Engineer: The target is a DUF6751 family protein from Eubacteriales, and the site is a set of strands with their adjoining loops. The binder is a nanobody, numbered sequentially rather than by an antibody scheme.

Target: MFPHTITLYNYTKAGYNRTVLRGVLWEDTKAKNVNKSGSAAVDSVRVFIPFDVDSGDAVYKLPADYQIAPAGSWTMQTKPKDFIVKGECSFAPVPGGSISELTQNYDALSITSVTTCDFGSLQHWEVGGK

Starting nanobody: EVQLVESGGRLVRTGGSLRLSCAASGFSVSDYYMGWFRQAPGKEREVVAAILGMTAFPWHADFVKGRFTISRDNAKNTVYLQMNSLKPEDTAVYYCAARDLDSTSDDDLYWGQGTQVTVSS

Structure prediction before any mutation:
Amino acid sequence: MFPHTITLYNYTKAGYNRTVLRGVLWEDTKAKNVNKSGSAAVDSVRVFIPFDVDSGDAVYKLPADYQIAPAGSWTMQTKPKDFIVKGECSFAPVPGGSISELTQNYDALSITSVTTCDFGSLQHWEVGGK
Amino acid sequence: EVQLVESGGRLVRTGGSLRLSCAASGFSVSDYYMGWFRQAPGKEREVVAAILGMTAFPWHADFVKGRFTISRDNAKNTVYLQMNSLKPEDTAVYYCAARDLDSTSDDDLYWGQGTQVTVSS
Repeated sequence: MFPHTITLYNYTKAGYNRTVLRGVLWEDTKAKNVNKSGSAAVDSVRVFIPFDVDSGDAVYKLPADYQIAPAGSWTMQTKPKDFIVKGECSFAPVPGGSISELTQNYDALSITSVTTCDFGSLQHWEVGGK
Repeated sequence: EVQLVESGGRLVRTGGSLRLSCAASGFSVSDYYMGWFRQAPGKEREVVAAILGMTAFPWHADFVKGRFTISRDNAKNTVYLQMNSLKPEDTAVYYCAARDLDSTSDDDLYWGQGTQVTVSS
């Protein structure tokens, strides 16, 4: 089981939904970017999320399905922009409220890429953030 | 000029132990996802173990249940697979694989030539 927890904030038309994901691998990529000459610092984090991650009562849906019926569900989107925070973040979005409190007052990262990796018994997403 | 060279595969008895080595050249193993896969006759290639991320977080498939241990030696630019309590079901060609940590596709794996492990009854 992977050792880390993240808090995920998914965009909906009515505001953001919050889901805690337990059993992920959070990796800071800043050291690799510094070691590469002339590298672009696109992502500062990579998160490995197994397909069977502990998402409590929430069910994963592909982005298109999530936008149709988001209740009780989570997804990972680069457009519209979703956010992640390392650990169990206490920020609770309000209906119709701005996400700016999260982005200004917490170490929130926007999701910039989602790659699906399926090697049979190793099934996971690799999620980039900055 | 990425190269992966596996070694250490041989015939062993059930219950025996074996250590496989994957010597890498053309890149630093700390900059790549490194893994061991295997393919038995008539079966598809399957992942056995991997080192995830720059912190070298080890992952092992359930079917090796603490019998196998992946490790990395950055000074030797080498990845190992320690195989204990071997079973006839472990008979396969074992492949080392690598993917650049900056790659956005899981299809960009580099493969070694493979090393044969045979476990006799």

Analyst: All the structures and binding outcomes here are computed predictions, not measurements. At the start, the binder's CDR2 covers target F2, P3 and L25 and makes backbone hydrogen bonds to target E27. Binder Y33 hydrogen bonds to target R46, while CDR3 and framework residues surround target F119.

Engineer: What happens with T to H at position 55 and L to Y at position 101?

Analyst: The pair is predicted to be tolerated, without gain, so the starting design stays. In CDR2, H55 keeps the backbone hydrogen bond to target E27. In CDR3, Y101 loses leucine's backbone bond to target R46 and only grazes that area.

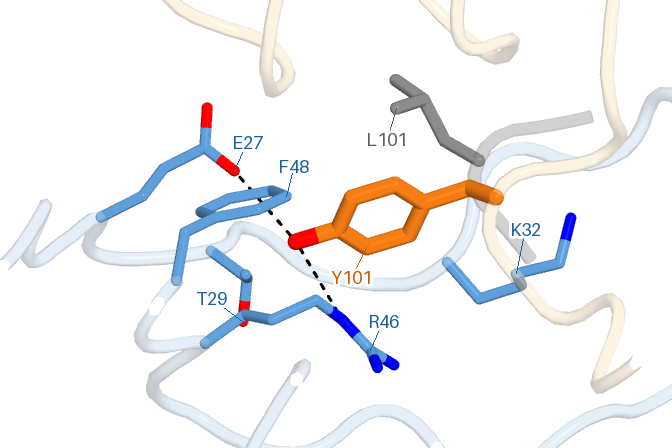
L to Y at position 101 is shown near target E27, T29 and R46, with the old side chain gray, the new one orange and target residues blue. Here and below, any dashes link polar atoms that lie close in one sampled model; the text goes by what most predictions agree on, which may be fewer bonds.

Engineer: And F to Y at position 57 with D to R at position 102?

Analyst: This variant is predicted to be harmless but no better, and is not kept. Either ring at 57 covers target F2, P3 and L25. Position 102 gives up its salt bridge to target K36, while binder T55 gains a hydrogen bond to target E27, which may compensate.

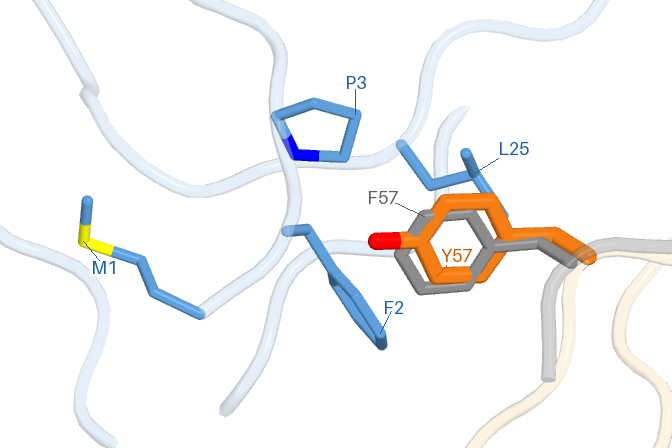
F to Y at position 57 is shown with target F2, P3 and L25.

Engineer: What about G to R at position 53 and R to S at position 99?

Analyst: They are predicted to be severely damaging, and the binder can no longer be placed with confidence. Binder G53 originally lies near target E27 and F48, and R99 forms a salt bridge with target E126. Crowding at 53, losing that bridge, or both could be responsible.

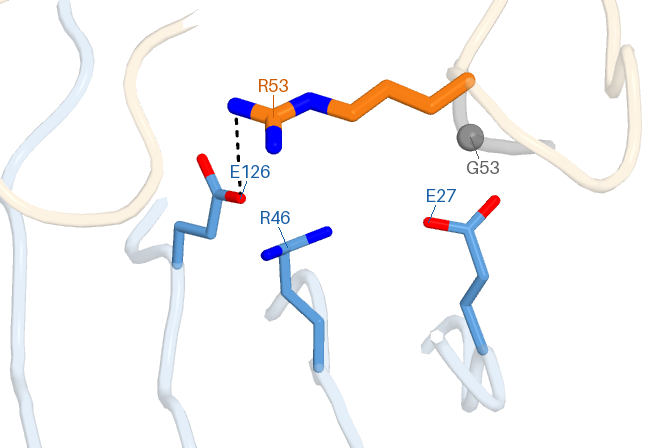
G to R at position 53 is shown with target E27, R46 and E126.

Engineer: Suppose we combine D to Y at position 31, G to I at position 53 and T to H at position 55?

Analyst: That is predicted to be harmful, again without a reliable binding arrangement. Binder D31 has no steady contact to lose here, and H55 is tolerated in an earlier variant, so suspicion falls on the bulky isoleucine replacing glycine.

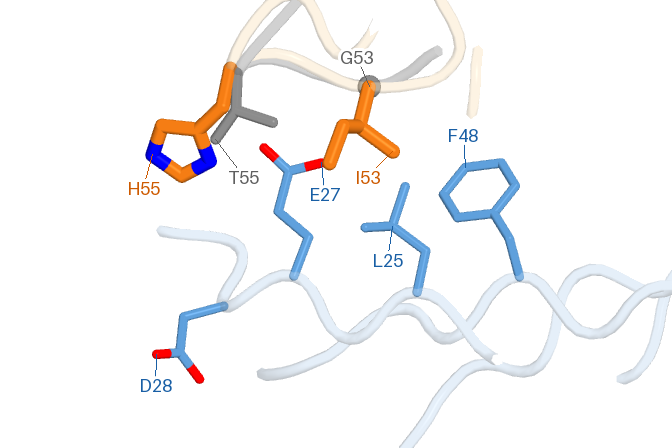
G to I at position 53 and T to H at position 55 appear with target L25, E27 and F48.

Engineer: How do D to F at position 102 and D to A at position 106 fare?

Analyst: Together they are predicted to be advantageous, giving a new best design so far. F102 trades the salt bridge to target K36 for packing against target K32, N33 and K36. A106 still touches target C117, though no longer F119. Nonpolar groups may suit the cysteine and the lysines' hydrocarbon stems, but neither CDR3 replacement can be credited alone.

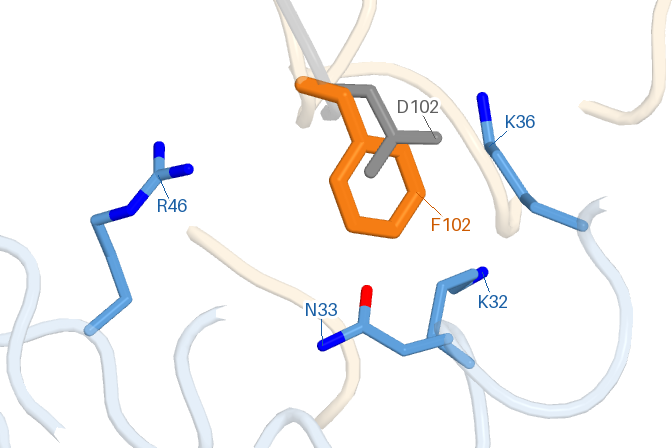
D to F at position 102 is shown with target K32, N33 and K36.

Engineer: On that design, what do L to H at position 101 and D to Y at position 107 do?

Analyst: They are predicted to be helpful, and both are carried forward. H101 preserves the backbone hydrogen bond to target R46. Where D107 has no steady partner, Y107 hydrogen bonds to the backbone of target D118 and rests against target F119. That use of both hydroxyl and ring plausibly explains the gain, though histidine may contribute.

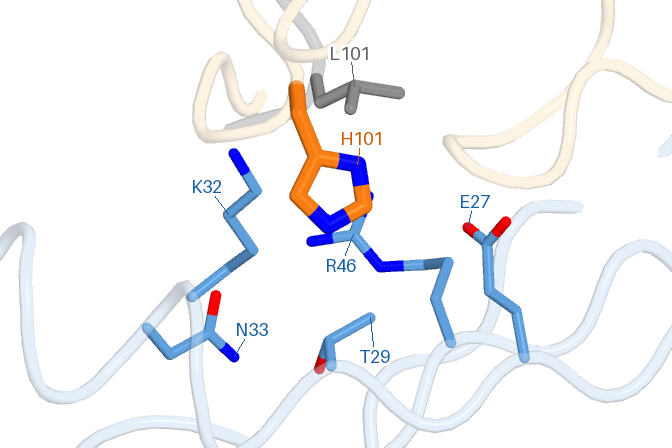
L to H at position 101 is shown with target E27, T29 and R46.

Engineer: What about S to T at position 28 with T to E at position 55?

Analyst: The effect is predicted to be neutral, so neither is kept. Position 28 in CDR1 stays off the target. E55 loses threonine's other contacts with target E27 but retains the backbone hydrogen bond, which may be what matters more.

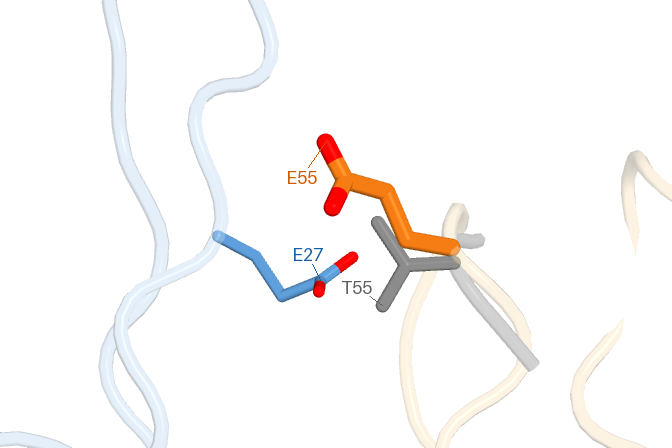
T to E at position 55 is shown beside target E27.

Engineer: And G to D at position 53 with A to L at position 106?

Analyst: This variant is predicted to be very harmful. L106 reaches target T115 as well as C117, and D53 presses against target L25 and E27, but binder T55 loses its backbone bond to E27. An acid wedged beside another acid probably disturbs CDR2, although the leucine cannot be cleared.

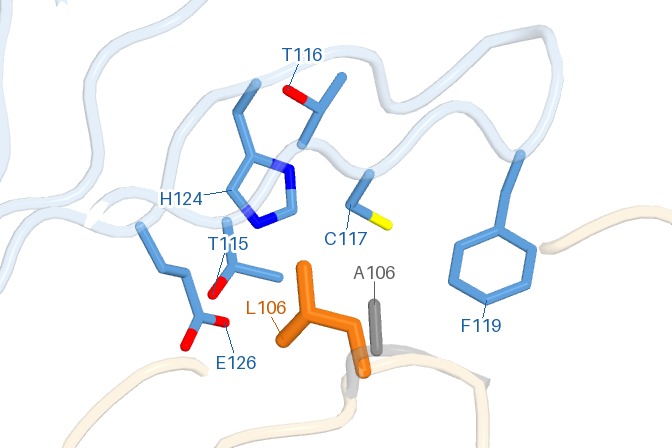
A to L at position 106 is shown with target T115, C117 and F119.

Engineer: What follows from S to T at position 30 and F to Y at position 102?

Analyst: They are predicted to be harmless, leaving the best design so far unchanged. Position 30 loses a faint contact with target K32. Y102 leaves target N33 and K36 and merely brushes A31 and V34, suggesting that phenylalanine's exact packing is dispensable.

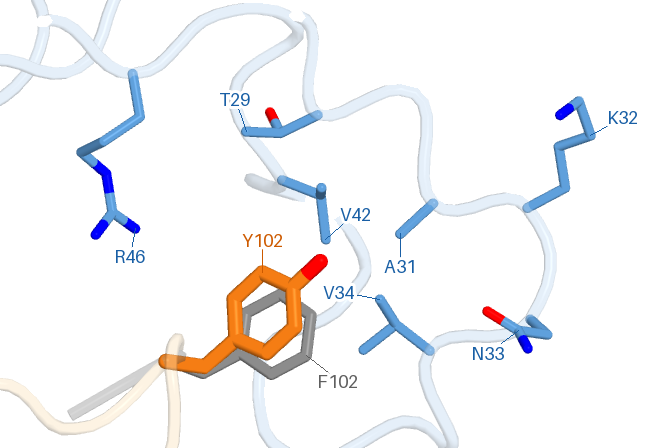
F to Y at position 102 is shown with target A31, N33 and V34.

Engineer: How about S to G at position 30 and F to W at position 57?

Analyst: The variant is predicted to be tolerated, with no benefit to carry forward. G30 skims target K32 as serine does. W57 covers the same target F2, P3 and L25, so this hydrophobic patch seems to accept aromatic rings of different sizes.

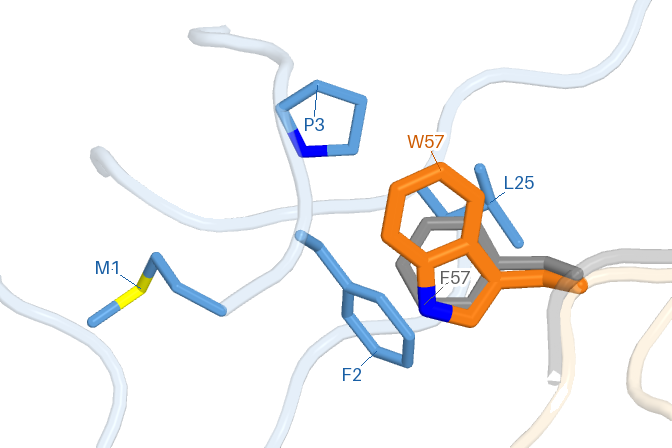
F to W at position 57 is shown with target F2, P3 and L25.

Engineer: In CDR1, what about D to G at position 31 and Y to D at position 33?

Analyst: That pair is predicted to be highly damaging. G31 loses the salt bridge that D31 now makes with target K32. Position 33 gives up its hydrogen bond to target R46 and its packing against F48, and puts a negative charge near target E126, where repulsion is likely. The binder shifts, and its Y107 loses hold of target D118 and F119.

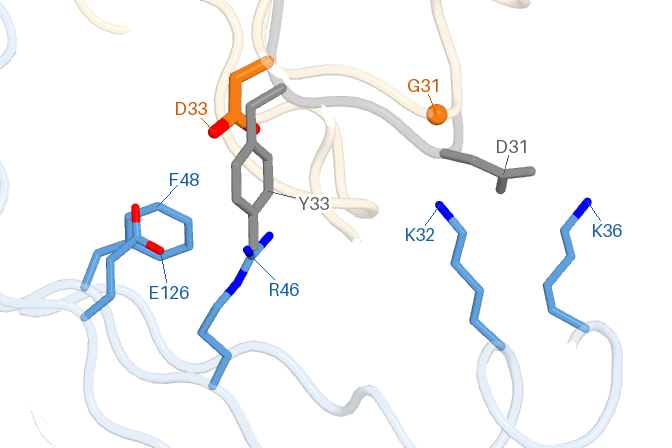
Y to D at position 33 and D to G at position 31 appear with target K32, R46, F48 and E126.

Engineer: Consider H to Q at position 101, F to R at position 102 and Y to D at position 107.

Analyst: The combination is predicted to be harmful. Q101 loses the backbone bond to target R46, and neither R102 nor D107 holds a steady contact. Binder D31 and M54 also let go of target K32. The losses are too widespread to blame on one replacement.

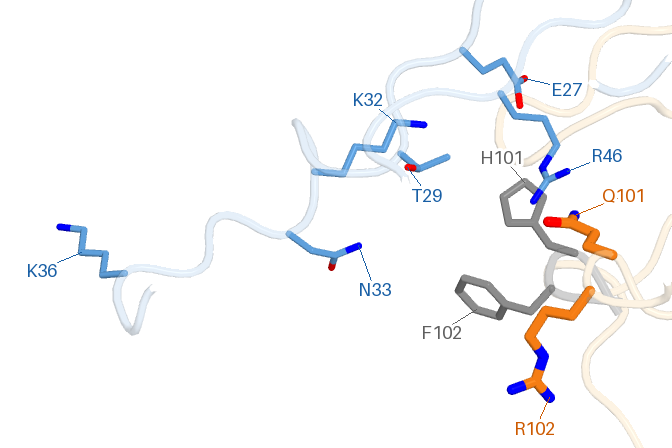
F to R at position 102 and H to Q at position 101 appear with target N33, K36 and R46.

Engineer: In CDR2, what about M to L at position 54, T to E at position 55 and A to G at position 56?

Analyst: These are predicted to be advantageous, and all three enter the best design so far. Both backbone bonds to target E27 persist, and binder L52 gains contact with target L122. Yet L54 loses methionine's packing against target T29 and K32, E55 brings a like charge near E27, and position 56 stays off the target. The contacts do not readily explain the gain.

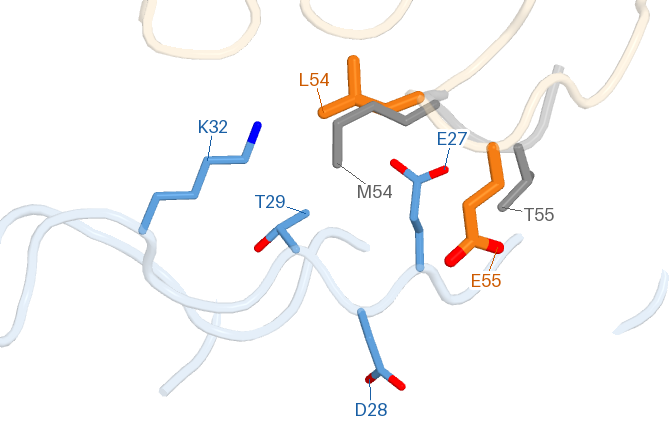
M to L at position 54 and T to E at position 55 appear with target E27, T29 and K32.

Engineer: And V to I at position 29, D to S at position 100 and A to S at position 106?

Analyst: They are predicted to be damaging. S106 keeps contact with target C117 and adds a hydrogen bond to the backbone of target T116, while positions 29 and 100 have no steady target contact before or after. Nothing there accounts for the setback, so altered loop shape is only a guess.

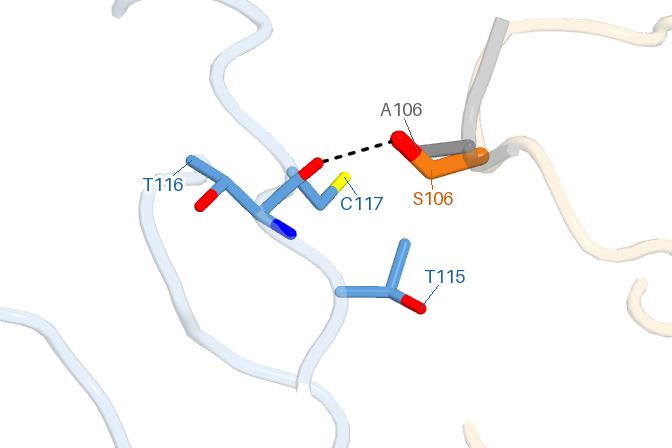
A to S at position 106 is shown with target T115, T116 and C117.

Engineer: What do W to Q at position 59 and Y to N at position 107 do?

Analyst: This variant is predicted to be severely harmful. In CDR2, Q59 keeps contact with target L122 but exchanges S121 for F2. N107 loses the bond to target D118 and scarcely reaches F119, and binder E55 loses its backbone bond to target E27. Small amides probably cannot supply the broad surfaces of the rings.

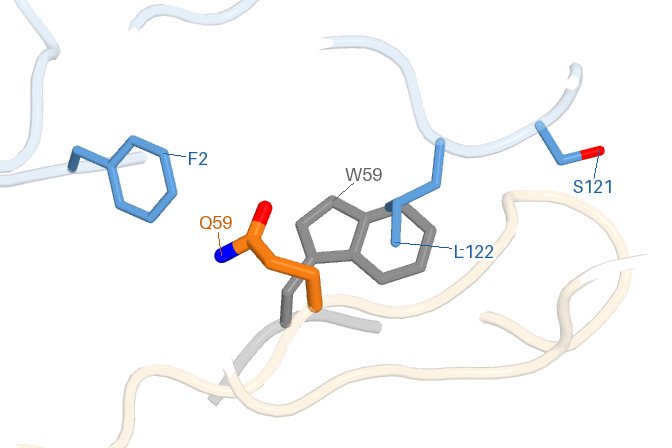
W to Q at position 59 is shown with target F2, S121 and L122.

Engineer: What about G to A at position 53 and T to I at position 104?

Analyst: The pair is predicted to be damaging. In CDR3, I104 keeps the backbone bond to target T115. A53 only lightly touches target L25 and E27, yet binder E55 loses its contacts with E27. Even a methyl group at 53 may distort the loop, though no variant changes that position alone.

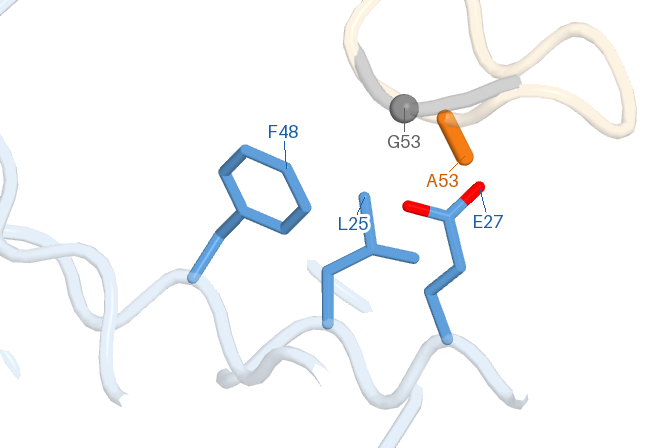
G to A at position 53 is shown with target L25, E27 and F48.

Engineer: Which design is best overall?

Analyst: The one carrying L54, E55, G56, H101, F102, A106 and Y107. It is predicted to be far better than the start, with a confidently modelled interface.

Final nanobody: EVQLVESGGRLVRTGGSLRLSCAASGFSVSDYYMGWFRQAPGKEREVVAAILGLEGFPWHADFVKGRFTISRDNAKNTVYLQMNSLKPEDTAVYYCAARDHFSTSAYDLYWGQGTQVTVSS

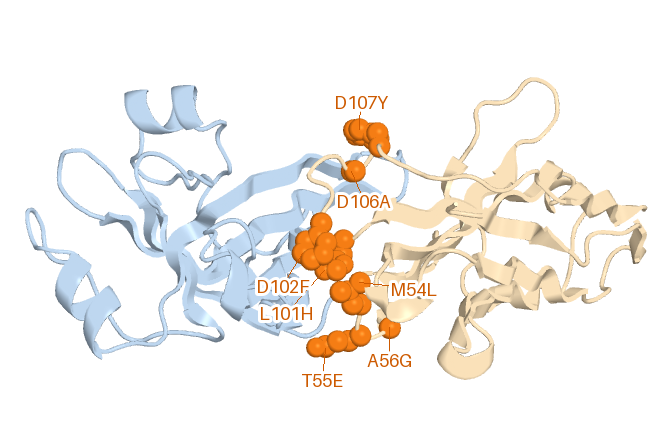
The whole final complex shows the target in pale blue and the binder in pale orange, with side chains that differ from the start as orange spheres.

Engineer: So what does this target want from a binder?

Analyst: The predictions favor aromatic anchors: Y33 against target R46 and F48, a ring at 57 over target F2, P3 and L25, W59 against target S121 and L122, and Y107 at target D118 and F119. Hydrophobic binder F37, V47 and L109 also surround that F119. Binder D31 and R99 supply opposite charges to target K32 and E126, respectively.

Binder positions 54, 55, 101 and 104 make backbone hydrogen bonds, and 55 and 101 accept varied side chains. Glycine at 53, an aromatic at 102 and alanine at 106 are also favored. Since the replacements come in groups, individual roles remain inferences, but the predictions argue against any side chain at 53, an acid at 33 near target E126, and small polar residues in place of the aromatic anchors.